Biochemist: The target is a cupin from the Bacteroidota/Chlorobiota group: MEKHSIKKFITKSFNEPDEKTGLPGAILESVQLGELTIHRMTFEPGWRWTASLPEILGTETCEFEHPAWILLSGRFVVKMNDGRTQEYGPGDLGMIPPGHDAWVKGDAPVVALDIQINR

The starting nanobody, numbered sequentially like the target, is: QVQLVESGGGLVQAGDSLRLSCAASGLTSSIRSMGWFRQAPGREREFVASIQLSSGRTYGTDSVKGRFAISRDNAKNTMYLQMNSLKPEDTAVYYCAAFTPRGFLLSYDYWGQGTQVTVSS

Predicted complex (target, then binder):
């Protein structure tokens, strides 16, 4: 079986993201990096997915998956619909299935990365 | 395929009203909400208001509450943004967008090309 290798030499910066979108208490910056989409998310203290997003989006919980979740600063809690719960601090990584709530813990903003493989 | 087309933008004076329209085609049953975003020069695109397609419930950010009202004509698949008491800070390109339940909070799946609203003092 042939191993797939990257062939492009690409440089991007979150100082000039491909998209930048604001929601209540949150900012998403997205960069296309070859076969990857990299999101940098900033959440303010007091942010919680279920505080406003069900009314905005029409869902009860976050149905998005995070194959590579990386917490850079602050503290963040993810609660799965089945009750499993994990707190993330700086340097922690995770793989988070669909069907969860999430919130900022403490008084510091959260900055995190989410790495998606483009289909 | 889903297509969203905004119209109704223009140049107005502070205190005026405008109504924006978003004509939607190709909507699938997976789309749960639609919304309006806006982007002023040199700023990030920001959420303004949304409407849930099944319930008709609406949500608007604090900066527009009491001034903007989102609505939908189910028969024509058209979403509206009624903007009253316009201020110069409302100047932006306004985009309509559609969301499926698998999207992340900051990642609407479908976007229009935008309509310019300019409010002079």
């Amino acid at each position: 079986m042939e191993k797939h290798s990257i062939k492009k030499f690409i440089t991007k910066s979150f100082n000039e993201p491909d998209e930048k979108t604001g929601l209540p208490g949150a900012i998403l910056e997205s960069v296309q990096l070859g076969e990857l989409t990299i999101h940098r998310m900033t959440f303010e203290p007091g942010w919680r997915w279920t505080a406003s997003l069900p009314e905005i989006l029409g869902t009860e919980t976050c149905e998005f998956e995070h194959p590579a979740w990386i917490l850079l600063s602050g503290r963040f809690v993810v609660k799965m619909n089945d009750g499993r719960t994990q707190e993330y601090g700086p340097g922690d990584l995770g793989m988070i299935p669909p069907g969860h709530d999430a919130w900022v813990k403490g008084d510091a903003p959260v900055v995190a990365l989410d790495i998606q493989i483009n289909r | 395929q889903v297509q969203l087309v905004e119209s109704g933008g223009g140049l107005v004076q502070a205190g005026d009203s405008l109504r924006l329209s978003c004509a939607a085609s190709g909507l699938t049953s997976s789309i749960r909400s639609m919304g309006w975003f806006r982007q002023a020069p040199g700023r990030e695109r920001e959420f303004v208001a949304s409407i849930q397609l099944s319930s008709g419930r609406t949500y608007g950010t604090d900066s527009v509450k009491g001034r903007f009202a989102i609505s939908r004509d189910n028969a024509k698949n058209t979403m509206y943004l009624q903007m009253n008491s316009l201020k110069p800070e409302d100047t932006a390109v306004y985009y309509c967008a559609a969301f499926t339940p698998r999207g992340f909070l900051l990642s609407y799946d479908y976007w229009g090309q935008g309509t310019q609203v300019t409010v002079s003092s």

Structural biologist: Every structure, and every gain, loss or tie in binding, is a computational estimate rather than a measurement.

Biochemist: The first candidate is L106F/Y108Q, in the binder's CDR3. L106 rests against target L23 and L28, and Y108 against target L57. What does this do to predicted affinity?

Structural biologist: Raises it greatly, making this the working design. F106 meets target L28, H39 and F64, Q108 has no steady partner, and binder R102 gains a salt bridge to target E65. The phenyl ring may suit those aromatic neighbours, though either mutation could be responsible.

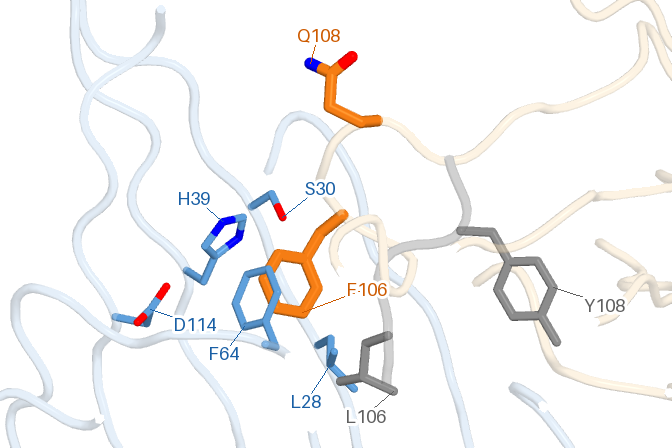
L106F/Y108Q near target L28, H39 and F64, with old side chains gray, new ones orange and target residues blue. Dashes in these pictures mark polar contacts in a single prediction; the discussion ignores those that don't recur across predictions.

Biochemist: Next is R57Y/Y59H/F104Y. In CDR2, R57 grazes target E55 and Y59 lies against target S52, E55 and I56. In CDR3, F104 touches target L28, L53, L57 and F64. How would you categorise it?

Structural biologist: Affinity-reducing, by prediction. Y57 has no lasting contact, H59 hydrogen-bonds to target E55, and Y104 shifts to target H39, F64 and Q116, hydrogen-bonding to D114. The new polar bonds may not repay the lost leucine contacts.

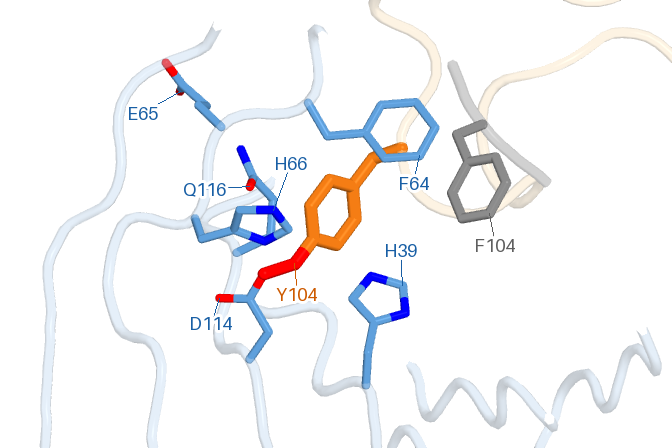
F104Y among target H39, F64, D114 and Q116.

Biochemist: Take S33D/S50N/L105K. S33 in CDR1 and S50 in CDR2 hydrogen-bond to the target backbone at I56 and E55 respectively, while L105 touches target L23. Does it bind better or worse than the working design?

Structural biologist: Far worse, as modelled. No reliable pose emerges, so contacts cannot explain it. Placing charges beside hydrophobic target residues is one possible cause.

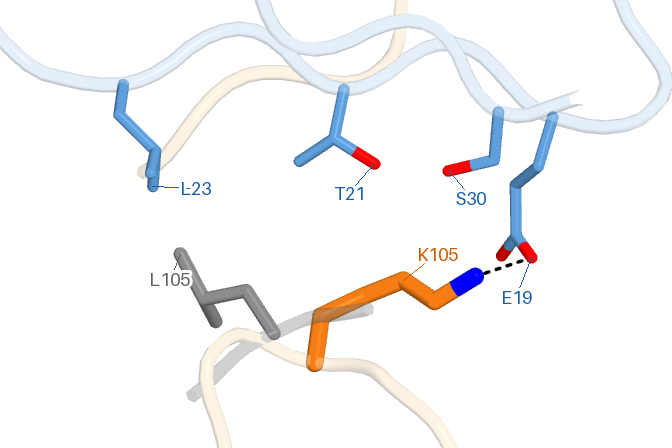
L105K near target E19, T21 and L23.

Biochemist: In R32L/R102K, CDR1's R32 lies against target G58, and CDR3's R102 pairs with target E65. What's the likely effect?

Structural biologist: A predicted gain in binding, and this becomes the working design. L32 stays against G58, while K102 gives up the salt bridge and only brushes target E63 and F64. Binder L105 picks up target H39 and M41, and binder S33 adds a hydrogen bond to target L57's backbone. Those adjustments may outweigh the lost charge pair.

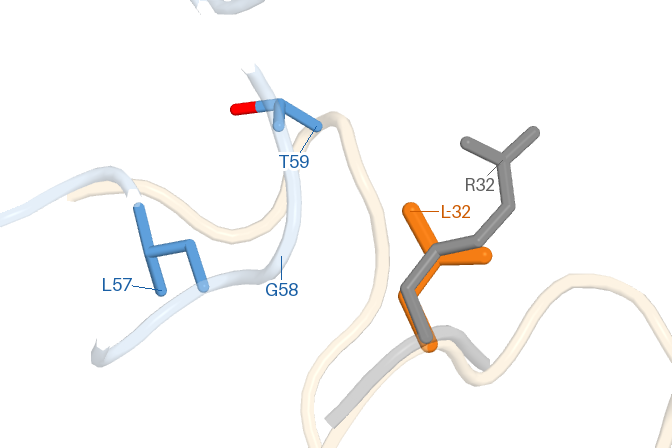
R32L beside target L57, G58 and T59.

Biochemist: Now Y59R/F99R. Y59 covers target S52, E55 and I56, and CDR3's F99 sits on target I56 and L57. Hypothetically, would that make binding worse or better?

Structural biologist: Much worse, the prediction says. The pose moves, neither arginine finds a steady partner, and binder S33 and Q52 each lose a hydrogen bond to the target backbone. Charged groups probably substitute poorly for rings over this hydrophobic patch.

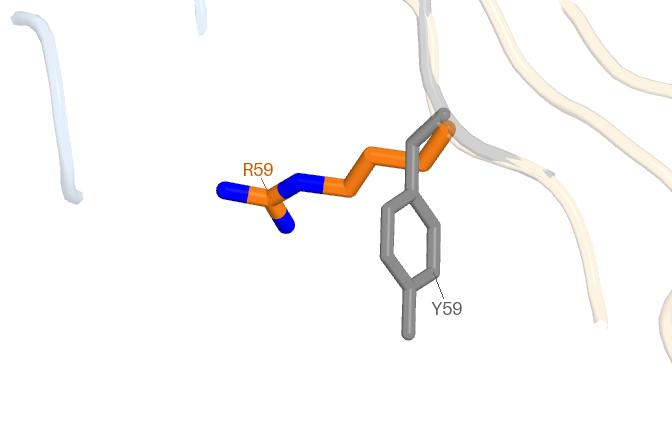
Y59R, with no target residue close enough to be drawn.

Biochemist: With L32P/S33T/R57I, L32 starts against target G58, S33 bonds to the backbone of target I56 and L57, and R57 forms a salt bridge with target E55. What happens to affinity?

Structural biologist: It is predicted to fall sharply. P32 only skims target L57, T33 keeps just the L57 hydrogen bond, and I57 has no stable contact. The lost salt bridge could matter, as could proline and branched threonine reshaping CDR1.

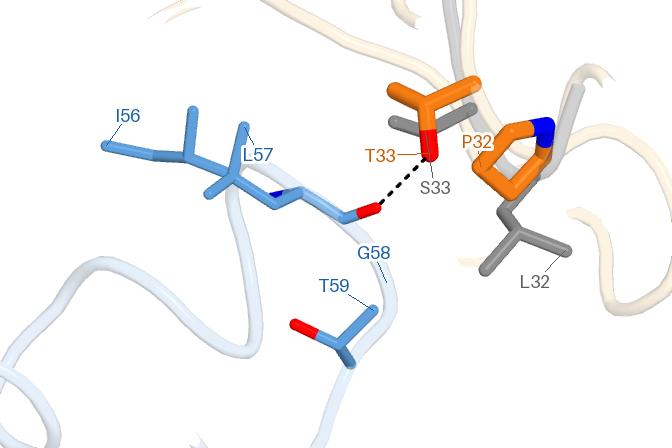
S33T and L32P beside target I56, L57 and G58.

Biochemist: Consider L32N/S55N/F99L. L32 touches target G58, S55 in CDR2 has no regular partner, and F99 contacts target I56 and L57. Enhancing, reducing or neutral?

Structural biologist: Neutral in the prediction, so the working design stands. N32 adds a hydrogen bond to target G58's backbone, N55 stays unengaged, and L99 retains target L57. A smaller hydrophobic residue seems adequate at 99.

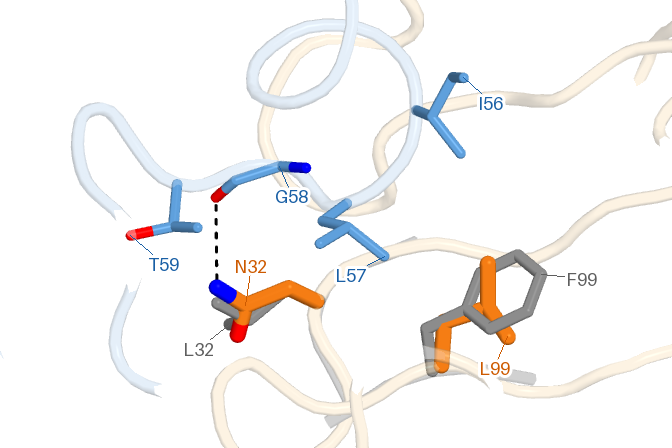
L32N and F99L near target I56, L57 and G58.

Biochemist: Then comes F99V/L105Y. F99 rests on target I56 and L57, and L105 on target H39 and M41. Better or worse than the working design?

Structural biologist: Neither; computed binding looks about equal, so it isn't kept. V99 holds target L57, and Y105 spreads across target L23, L28, M41, L57 and F64, hydrogen-bonding to W49. However, binder S33, R45 and Q52 each lose a bond to the target backbone, which may offset the broader packing.

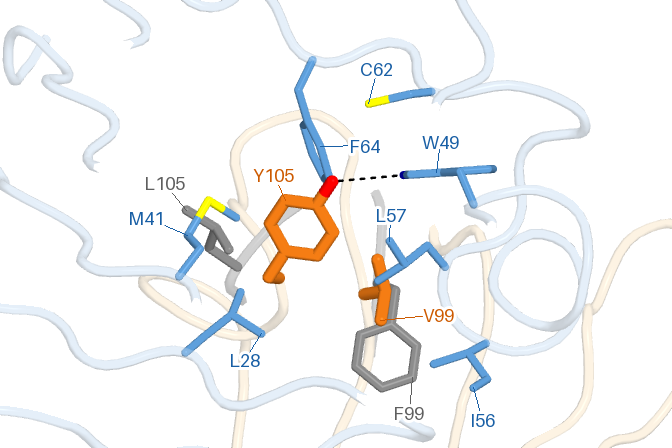
L105Y and F99V among target M41, W49, L57 and F64.

Biochemist: L32R/Q108Y restores two starting residues. L32 sits against target G58, and Q108 has only glancing contact with target F64. What effect do you expect?

Structural biologist: A large predicted loss. R32 just grazes target L57, G58 and T59, while Y108 settles on target L57. This agrees with the earlier gains when these residues were replaced, though the contacts offer no clear cause.

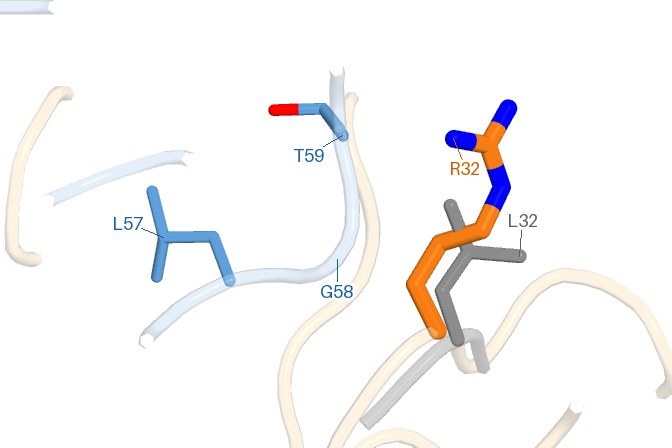
L32R next to target L57, G58 and T59.

Biochemist: F104V/L105S/F106R changes three neighbours in CDR3. F104 touches target W49, F64 and H66; L105, target H39 and M41; and F106, target T21, L23 and L28. Would binding get worse or better?

Structural biologist: Worse, by the calculation. V104 reaches only target L23, S105 has no consistent contact, and R106 forms a salt bridge with target E19. One charge pair apparently cannot replace so much hydrophobic packing.

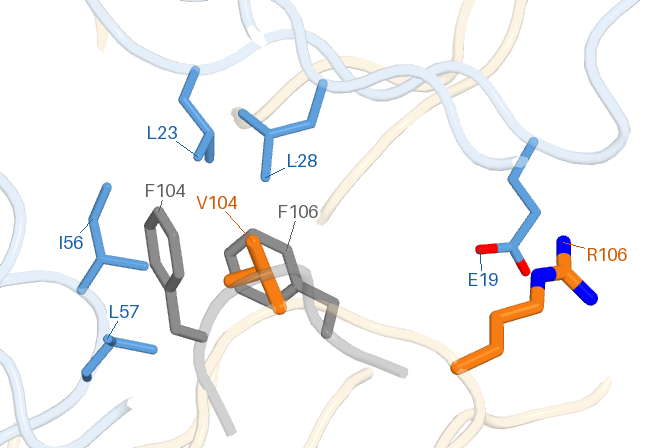
F104V and F106R near target E19, L23 and L28.

Biochemist: For F106M/S107A, F106 lies on target T21, L23 and L28, while S107 brushes target E19 and H39. What does that do to affinity?

Structural biologist: Leaves predicted affinity about unchanged, and the working design stays. M106 runs along target E19, L28, E29 and S30, and A107's backbone hydrogen-bonds to E19. Position 106 appears not to require a ring.

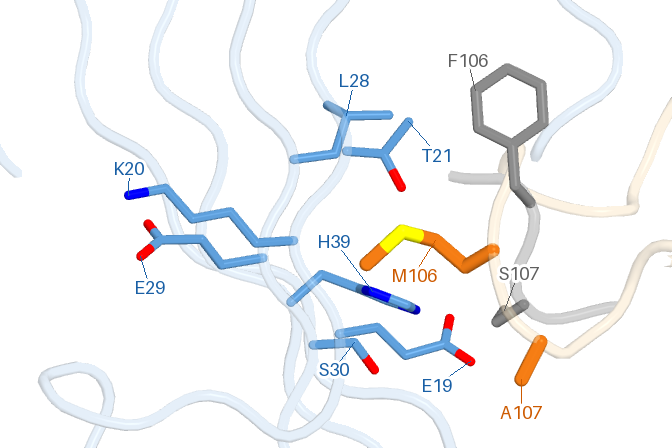
F106M/S107A beside target E19, L28, E29 and S30.

Biochemist: Next, S33F/F106W. S33 hydrogen-bonds to the backbone of target I56 and L57, and F106 contacts target T21, L23 and L28. Which category?

Structural biologist: Strongly affinity-reducing, as computed. The binder sits differently, with F33 on target L57, T59 and F64, and W106 on target L53, I56, L57 and F64. Framework residue F37 loses target T21 and L23. Phenylalanine lacks serine's hydroxyl, and the added bulk may dislodge the binder.

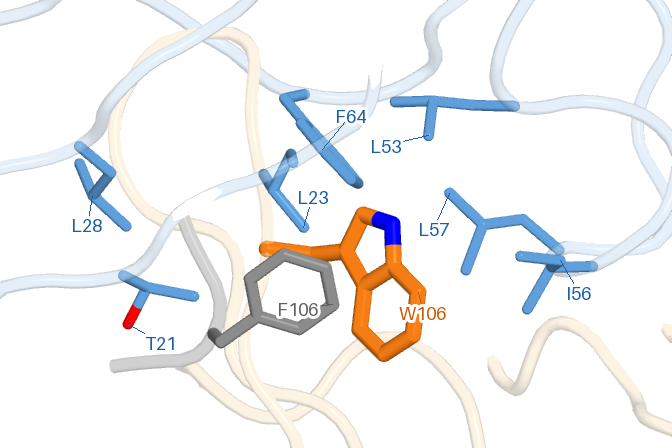
F106W among target L53, I56, L57 and F64.

Biochemist: In P101T/Q108Y, CDR3's P101 skims target T59, E63 and F64, and Q108 skims that same F64. How does it compare with the working design?

Structural biologist: Predicted binding is far worse. T101 hardly reaches target F64, and Y108 again lies on target L57. Both candidates restoring Y108 also lose binder L105's contact with target H39, so tyrosine may disturb CDR3's fit, although it is never changed alone.

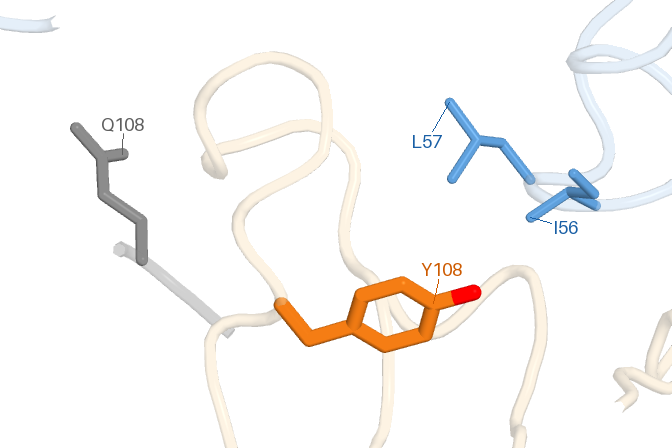
Q108Y near target I56 and L57.

Biochemist: What's the likely effect of T58S/Q108E? T58 in CDR2 makes only slight contact with target E55, as does Q108 with target F64.

Structural biologist: No real change is predicted, so neither is carried forward. S58 and E108 have no steady partners, which probably explains why these similar polar residues are tolerated.

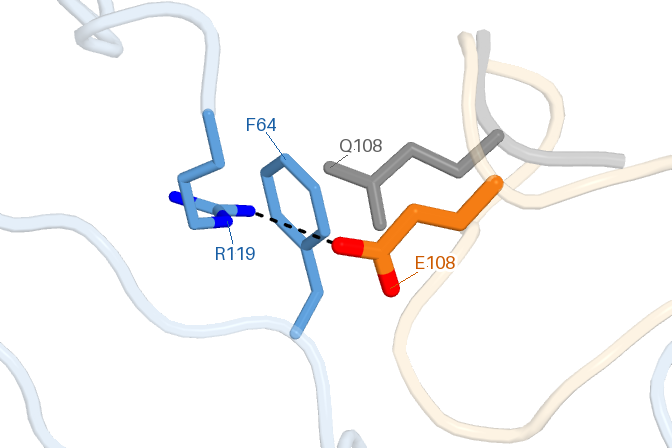
Q108E near target F64 and R119.

Biochemist: Suppose we take S50A/F106P/S107N. S50 bonds to target E55's backbone, F106 rests on target T21, L23 and L28, and S107 grazes target E19 and H39. Worse or better?

Structural biologist: Much better in the prediction, and it becomes the working design. A50 nestles against target E55 and I56, P106 meets target N118, and N107 has no steady contact. Binder F104 now covers target L23, L28 and L57, while binder L105 reaches target T37, H39, F64 and Q116. Proline's rigidity may help position these neighbours, but the three mutations cannot be separated.

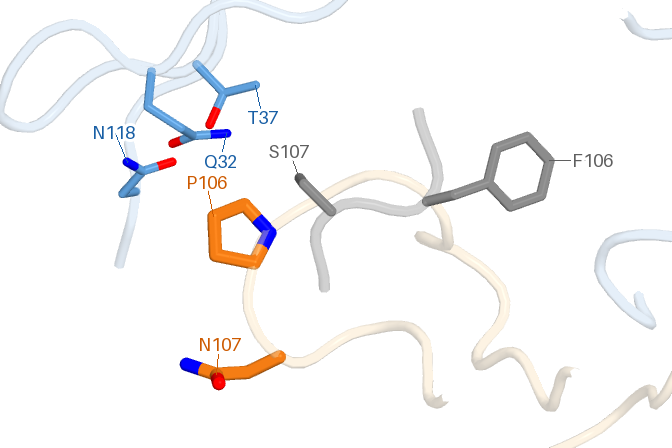
F106P/S107N near target Q32, T37 and N118.

Biochemist: Now F104Y/L105A/P106I. F104 and L105 have the contacts you just described, F104's backbone also hydrogen-bonds to target H39, and P106 touches target N118. What does this do to affinity?

Structural biologist: Lowers it greatly, by prediction. Y104 leaves the leucines for target H39, M41 and F64, again hydrogen-bonding to D114. A105 touches only target L28, and I106 target T21. The hydroxyl may draw the ring away from its hydrophobic site, while a shorter 105 and the loss of proline could also contribute.

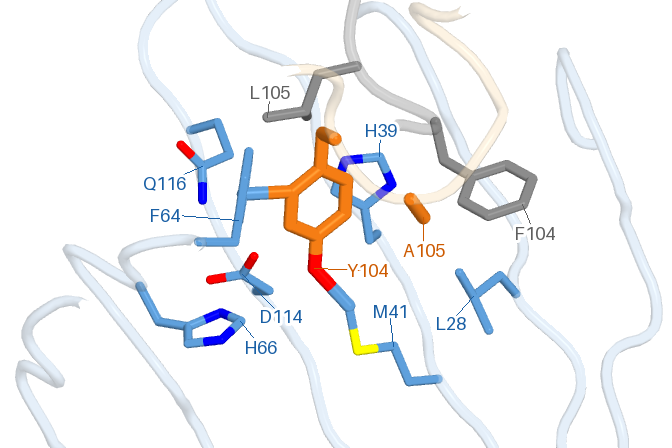
F104Y and L105A among target L28, H39, F64 and D114.

Biochemist: Which design comes out best overall?

Structural biologist: The one carrying R32L/S50A/R102K/L106P/S107N/Y108Q, with a confidently modelled interface and predicted binding far better than at the start: QVQLVESGGGLVQAGDSLRLSCAASGLTSSILSMGWFRQAPGREREFVAAIQLSSGRTYGTDSVKGRFAISRDNAKNTMYLQMNSLKPEDTAVYYCAAFTPKGFLPNQDYWGQGTQVTVSS

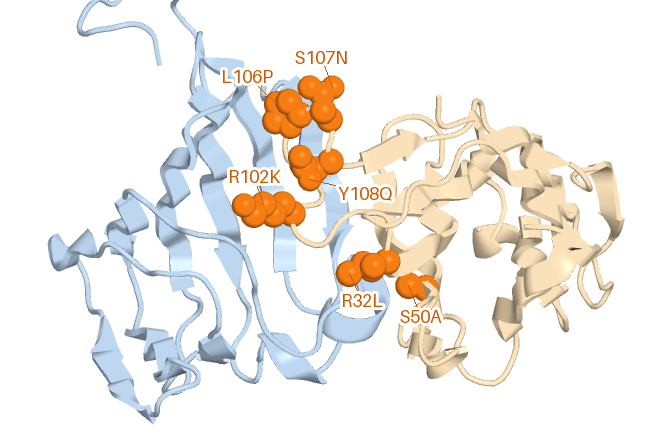
The final complex, with the target pale blue, the binder pale orange and side chains that differ from the start as orange spheres.

Biochemist: So what does this target want from a binder?

Structural biologist: The predictions favor hydrophobic cover for target L23, L28, I56 and L57, supported by backbone hydrogen bonds. In the binder's framework, F37, E44, R45 and F47 hold the target's E19 to P24 stretch, with R45 pairing with E19, though none is varied here. Around target E55 to G58, the favored binder residues are a small hydrogen-bonding serine at 33, alanine at 50, polar Q52, positive R57 and aromatic Y59. In CDR3, they are a hydrophobic residue at 99, where leucine and valine are tolerated, phenylalanine at 104, a sizeable hydrophobic residue at 105, proline at 106 alongside N107, and glutamine or glutamate at 108.

The predictions argue against replacing binder S33 or R57, putting arginine at 59 and 99, shrinking or charging 105, and placing tyrosine at 104 or 108. Each of those comes from combined mutations, so the blame on any single residue is an inference.